# Fitting a minibinder to YhbY

The surface this binder covers consists mainly of a helix, with acidic and nonpolar side chains, and the strand beside it. It belongs to YhbY, a ribosome assembly RNA-binding protein from Catenibacterium.

Target sequence: MLNSKQKKFLRSEAHNLKPIFQVGKDGVGEKQINSINDALKAKELIKVKLLDTCPETVNEVALEISMGTKADVVHIIGHTIVFYKSSEKGIYKI

The starting binder has 65 residues and meets the target with two helices: PSPEQVRDLMDAAERVYGKELRKYARRLRENAGNSGSVARILREFAEAIVRLPEQVDTLYDILSQ

The predicted pose of the binder on its target:
């Protein structure tokens, strides 16, 4: 679990990131969760955006992805969710 | 957090965790005549329950936005 200082640092680092995943009309599925997990291994910090066509709420998507990837939810900004998961690469000093 | 934020999150949690529970229930029903499969599915379910504290951390992270 990230503490407040860690979240603040990661939110600052995430500010200029572009979403690399979009969740649309089919919601988040297992295949997309696997792709997100691979991206977390490579980048540690990512943004996921929900499209207007997404039938799931932002809270539902945050819970599903966190459950499937074991990533921490760093921030929720409208329909965008920032996830963090440490990897062997150690890209962010936590 | 506001009472509304808590309700919205818990409604979402009921949908997400309820769906997961129903998947286990469905798998058990579909495999009822195969004791090896039932034992394996029950073990997977027990492992998911052991991870519930991690899900509580996620709920807290969402509420502390």
């Amino acid at each position: 679990m990230l503490n407040s200082k860690q979240k603040k640092f990661l939110r600052s680092e995430a500010h200029n990131l572009k979403p690399i995943f979009q969740v649309g009309k089919d919601g988040v599925g297992e295949k997309q969760i696997n792709s997100i997990n691979d991206a977390l291994k490579a980048k540690e910090l990512i943004k996921v955006k929900l499209l207007d066509t997404c039938p799931e709420t932002v809270n539902e998507v945050a819970l599903e992805i966190s459950m499937g990837t074991k990533a921490d939810v760093v921030h929720i900004i409208g329909h965008t969710i920032v996830f963090y998961k440490s990897s062997e690469k150690g890209i962010y000093k936590i | 957090p506001s009472p509304e934020q808590v309700r919205d999150l818990m409604d979402a949690a009921e949908r997400v965790y309820g769906k997961e529970l129903r998947k286990y229930a469905r798998r058990l029903r579909e495999n009822a005549g195969n004791s090896g499969s039932v034992a394996r599915i029950l073990r997977e379910f027990a492992e998911a329950i052991v991870r519930l504290p991690e899900q509580v951390d996620t709920l807290y992270d969402i509420l502390s936005q």

All structures and binding outcomes here come from computation, and none from measurement. Each round edits the incumbent, the best design so far, and is judged against it.

## Round 1: D8N and L9Y

If D8N and L9Y are introduced, binding is predicted to weaken sharply. In the incumbent's first helix, L9 rests against target N59, which D8 only grazes. The variant has no reliable modelled placement. Tyrosine may be too bulky here, but the edits cannot be separated, and both are dropped.

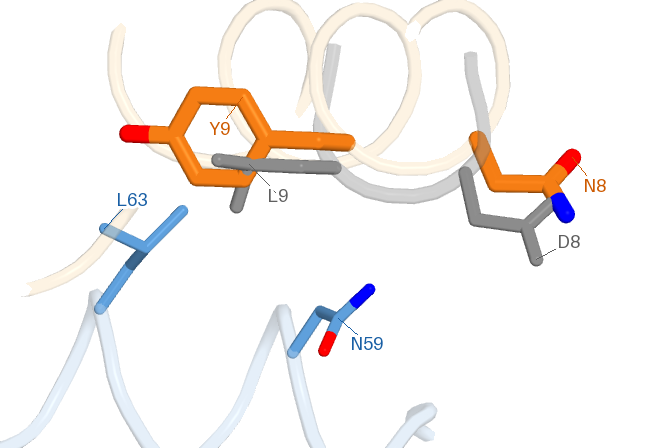
L9Y and D8N near target N59 and L63, with old side chains gray, new ones orange and target residues blue. Throughout, dashed lines are the polar contacts of just the one model drawn; the text goes by what most predictions agree on, which may be fewer bonds.

## Round 2: D57Q

If the binder undergoes D57Q, its complex is expected to form more readily. D57, in the second helix, lies against target M1, whereas Q57 has no lasting partner. The binder shifts: its K19 gains salt bridges to target E56 and E60, and its V16 replaces Y17 against target M67. Binder T58 loses a hydrogen bond to target S66, while binder R51 escapes the like charge of target K70. The benefit therefore seems indirect. D57Q is kept.

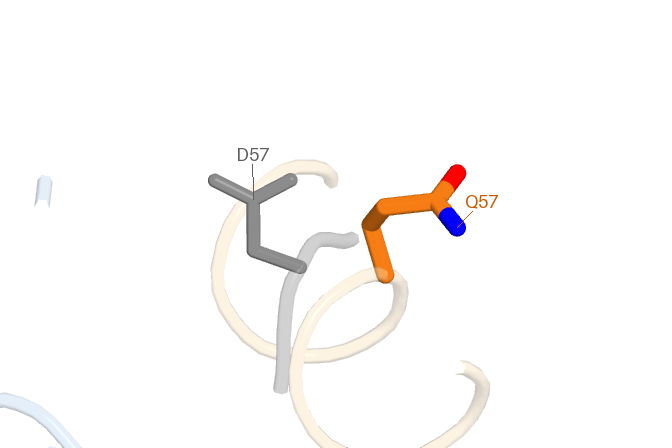
D57Q, with the old binder laid onto the new pose.

## Round 3: I62Y

I62Y is a predicted setback for binding. I62, late in the second helix, packs against target H75 and I76. Tyrosine hydrogen-bonds to the backbone of target V74 and H75 but leaves I76. Nonpolar contact with the strand may be worth more than those bonds, which compete with water. Isoleucine stays.

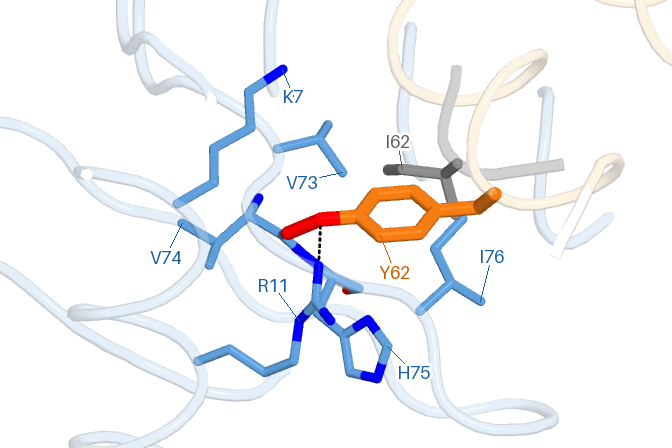
I62Y beside target V74, H75 and I76.

## Round 4: L9I

The L9I variant is predicted to perform on par with the incumbent. Isoleucine only brushes target N59, where leucine packs, and binder L59 loses touch with target A62 and V73. Close packing at position 9 appears dispensable. The incumbent stands.

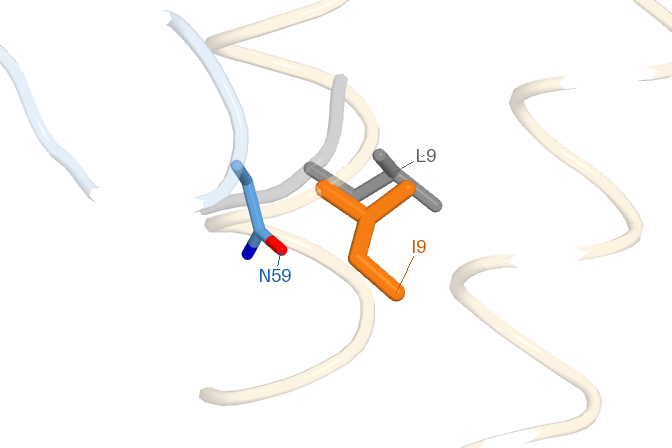
L9I beside target N59.

## Round 5: D8E, G18A and R51H

The variant with D8E, G18A and R51H is predicted to be affinity-enhancing. The longer E8 reaches target T57 and N59 with hydrogen bonds. Position 18 has no steady target contact either way, though alanine generally favors a helix more than glycine does.

In the second helix, R51 lies along target K70 and bonds to its backbone. H51 instead hydrogen-bonds to target S66 and the A71 backbone and packs against M67, bringing less positive charge near the lysine. No single edit can take the credit, and all three carry forward.

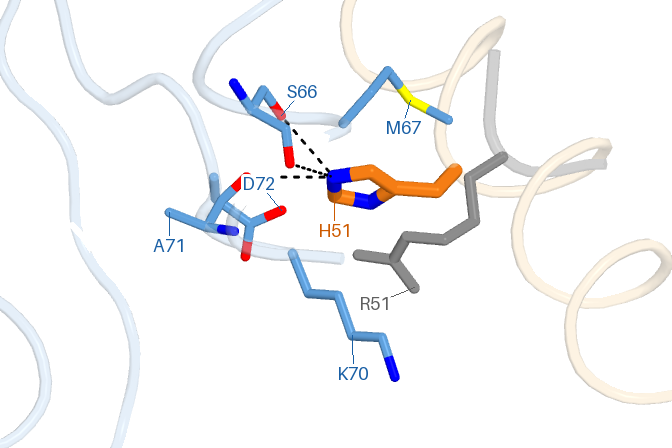
R51H among target S66, M67, K70 and A71.

## Round 6: V16D, L59H and Q65Y

With V16D, L59H and Q65Y, predicted binding goes down steeply. In the incumbent, V16 touches target L63, binder L59 nestles among target N59, A62, L63 and I76, and terminal Q65 skims target R11 and H75. The variant finds no dependable pose. Polar groups on a largely nonpolar patch are a plausible cause, though none is tested alone. The edits are discarded.

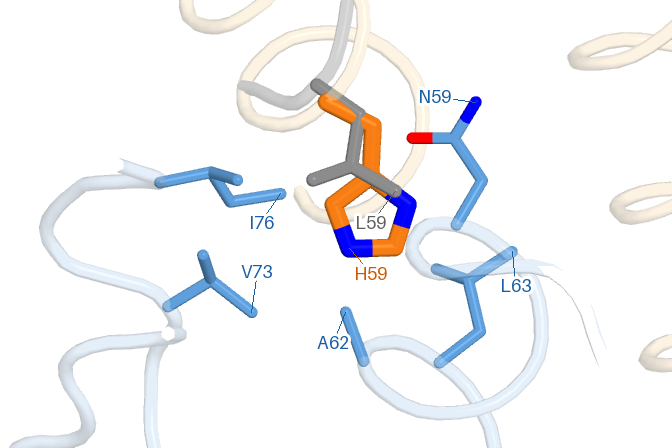
L59H near target N59, A62, L63 and I76, with the variant laid onto the earlier design's pose.

## Round 7: E54Q and Q55W

If E54Q and Q55W are introduced, modelled binding weakens greatly. Binder Q55 hydrogen-bonds to target D72 and the V73 backbone. Tryptophan abandons that strand for target L63, S66 and M67, while Q54 retains little of E54's contact with target M1. The pose shifts and binder E8 loses its partners. Losing the polar link to the strand may be the cost. Neither edit is kept.

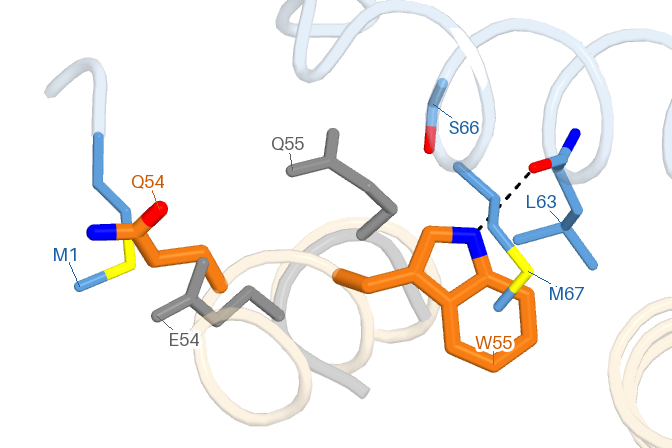
Q55W and E54Q near target M1, L63, S66 and M67, with the old binder laid onto the new pose.

## Round 8: E20V and L52F

If the binder undergoes E20V and L52F, the complex is predicted to form more readily. Position 20 packs against target M67 before and after, as position 52 does against target L63 and M67. Binder H51 loses a hydrogen bond to target S66. The contacts alone do not explain the gain, but valine may suit methionine better than a charged glutamate does, and phenylalanine offers a broader nonpolar face. Both edits join the incumbent.

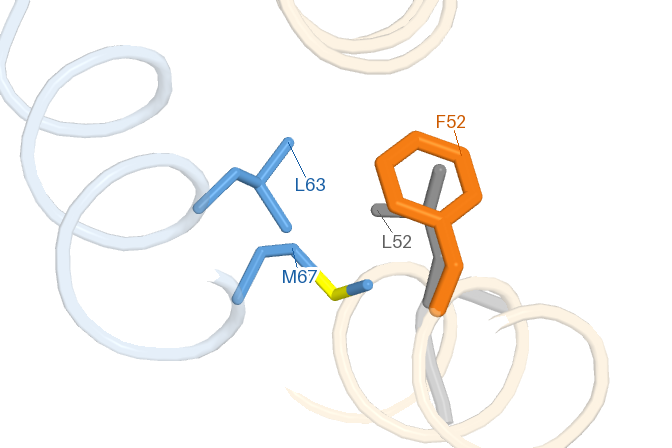
L52F against target L63 and M67.

## Round 9: F52L

The reversion F52L is a neutral change for predicted binding. Leucine covers target L63 and M67 as phenylalanine does, with some rearrangement of contacts elsewhere. Since the ring is dispensable, E20V probably supplies most of the previous gain. F52 remains.

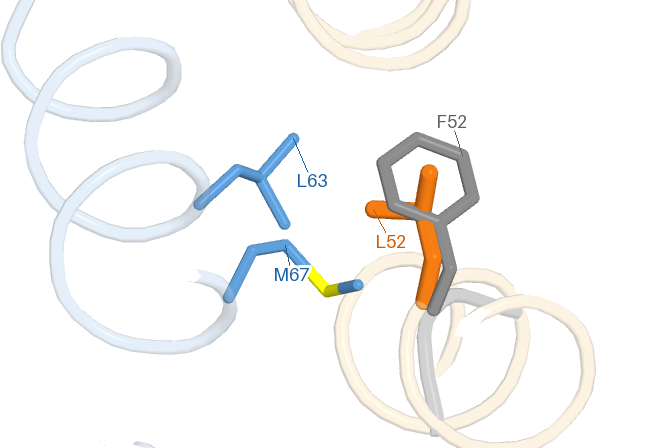
F52L against target L63 and M67.

## Round 10: E8D

The E8D variant is expected to perform about as well as the incumbent. The shorter aspartate gives up the hydrogen bonds to target T57 and N59, while binder K19 gains a salt bridge to target E56. Those hydrogen bonds appear optional, which points to R51H, G18A or both for the gain in round 5. E8 is retained.

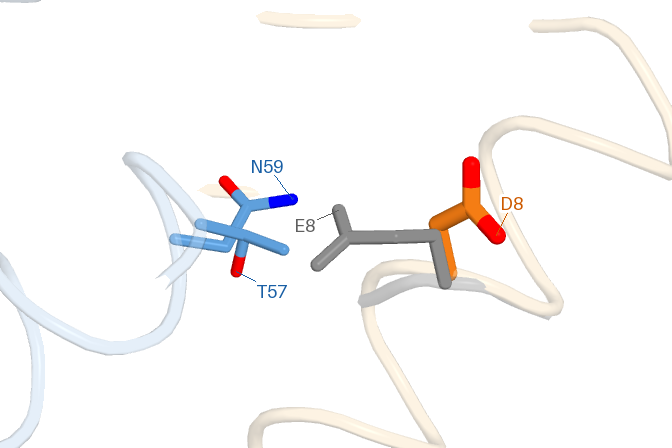
E8D near target T57 and N59.

## Round 11: A12Y, R15Q and F52L

Combining A12Y, R15Q and F52L is predicted to be strongly affinity-lowering. Binder A12 sits against target N59 and E60, and binder R15 forms a salt bridge with E60. No trustworthy pose emerges for the variant. F52L is neutral alone, so suspicion falls on crowding at position 12 or the lost charge at 15. The incumbent is unchanged.

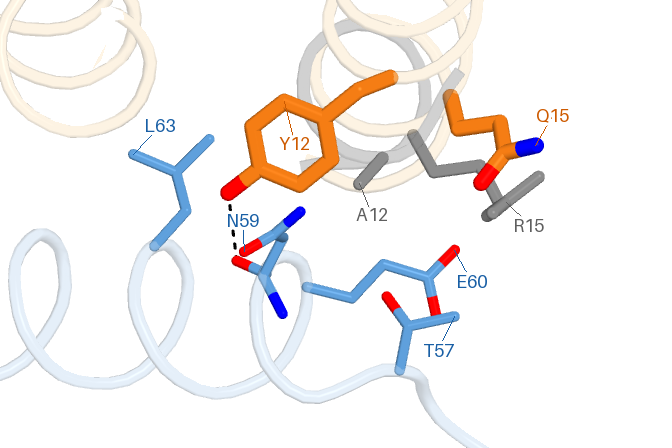
A12Y and R15Q near target T57, N59, E60 and L63.

## Round 12: A12F, R15K and E54D

Under A12F, R15K and E54D, computed binding falls a long way. F12 contacts target T57 and E60 but leaves N59, and binder E8 loses its hydrogen bonds. K15 keeps the positive charge yet loses the salt bridge to target E60, while D54 still touches target M1. The ring may disrupt a close fit between helices, though the lysine could also contribute. All three are dropped.

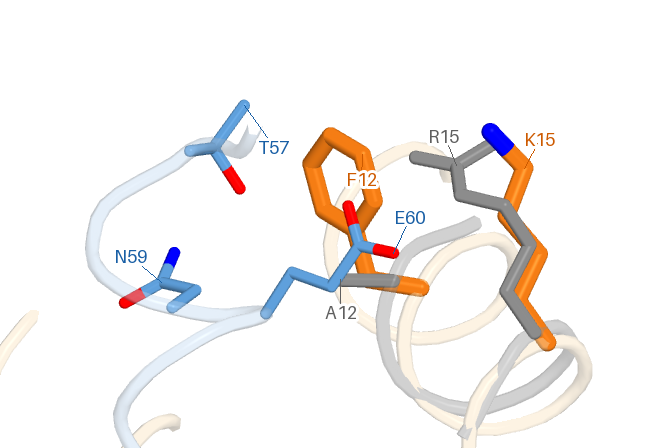
A12F and R15K near target T57, N59 and E60.

## Round 13: A13E

If A13E is introduced, predicted binding stays about the same. Both side chains make only glancing contact with target L63. This first-helix position probably leaves the charge enough access to water. Alanine stays.

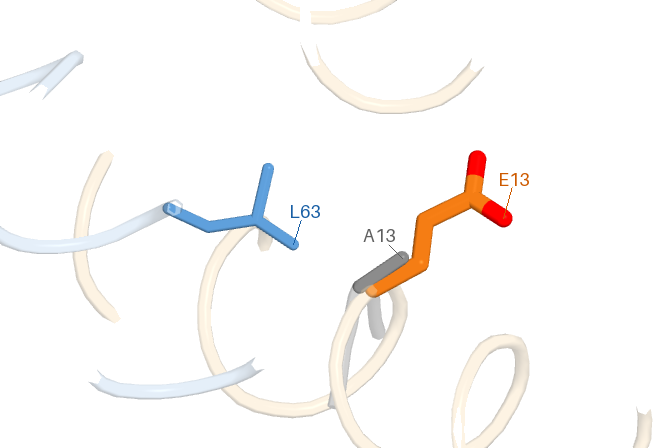
A13E near target L63.

## Round 14: A12L, V16L and E54D

If the binder undergoes A12L, V16L and E54D, the complex is expected to form far less readily. L12 adds target L63 to alanine's contacts, but L16 holds only L63, losing valine's packing on target E60 and E64. Binder E8 again loses its bonds, and D54 stays on target M1. Larger side chains may prop the helices apart, although no edit is isolated. None is kept.

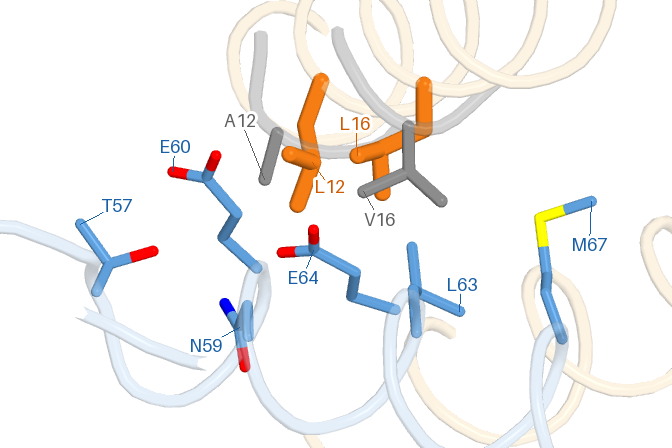
V16L and A12L facing target N59, E60, L63 and E64.

## Round 15: V16L, Q55L and Q65Y

Together, V16L, Q55L and Q65Y are a major setback for predicted binding. L16 trades target E60 for M67. L55 packs on target S66 and M67, unable to make glutamine's side-chain hydrogen bonds to the strand. Y65 preserves a hydrogen bond to target R11 and adds packing on R11 and H75. As in round 7, lost strand bonds may outweigh added packing, though blame cannot be assigned. The incumbent holds.

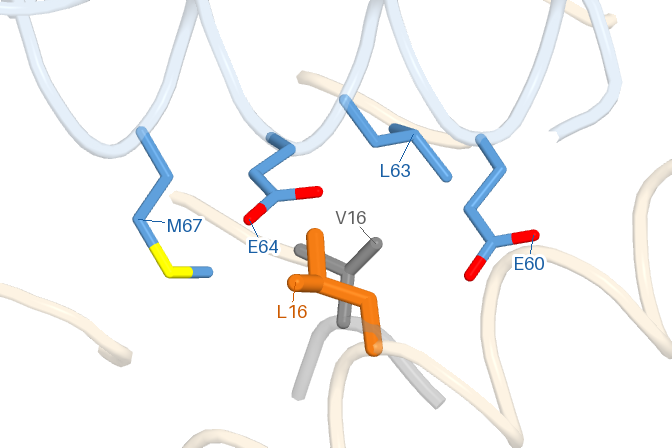
V16L near target E60, L63, E64 and M67.

## Round 16: A48M and I62V

The variant with A48M and I62V is predicted to perform far worse than the incumbent. In the second helix, M48 packs on target M67, which alanine hardly reaches, and binder V20 loses that contact. V62 still meets target H75 and I76, but binder T58 loses its hydrogen bond to target K7. Methionine may displace a useful neighbor, or valine may fill its site too loosely. Both are rejected.

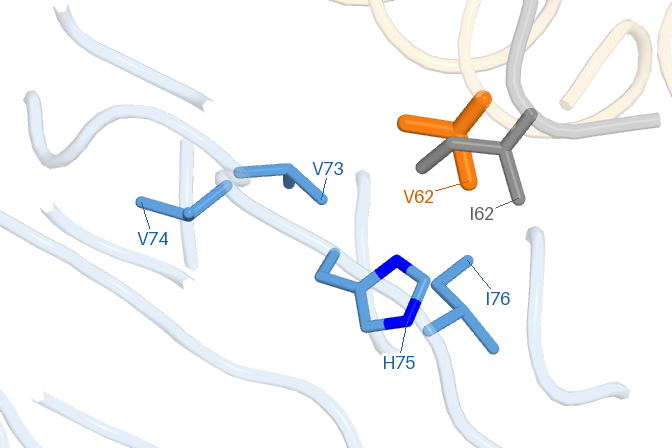
I62V beside target V73, V74, H75 and I76.

## What this target wants

The best design is the round 8 incumbent, carrying D8E, G18A, E20V, R51H, L52F and D57Q. It has a confidently modelled interface and is predicted to bind far better than the start.

Final sequence: PSPEQVRELMDAAERVYAKVLRKYARRLRENAGNSGSVARILREFAEAIVHFPEQVQTLYDILSQ

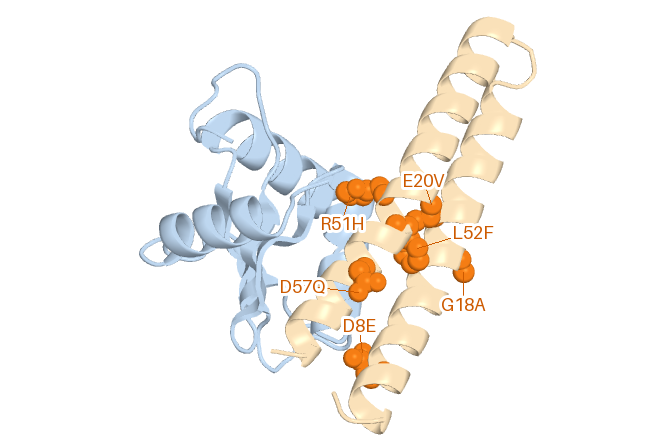
The whole final complex, with the target pale blue, the binder pale orange and side chains that differ from the start as orange spheres.

The predictions favor nonpolar cover for target L63 and M67, supplied by binder V16, V20, V56, L59 and either phenylalanine or leucine at 52. On the target's strand, they favor isoleucine at binder position 62 against H75 and I76.

Around that core, the favored design pairs binder R15 and K19 with the target's acidic E60 and E64, bonds Q55 to target D72 and V73, and sets H51 against the backbone of target S66 and A71. Glutamine is preferred to aspartate at binder position 57, while positions 8, 9 and 13 tolerate some change.

The predictions argue against tyrosine at binder position 62. Less certainly, because these edits come in groups, they discourage enlarging binder A12 or V16, placing polar groups at 16 or 59, and replacing R15 or Q55 with side chains that lose their polar contacts.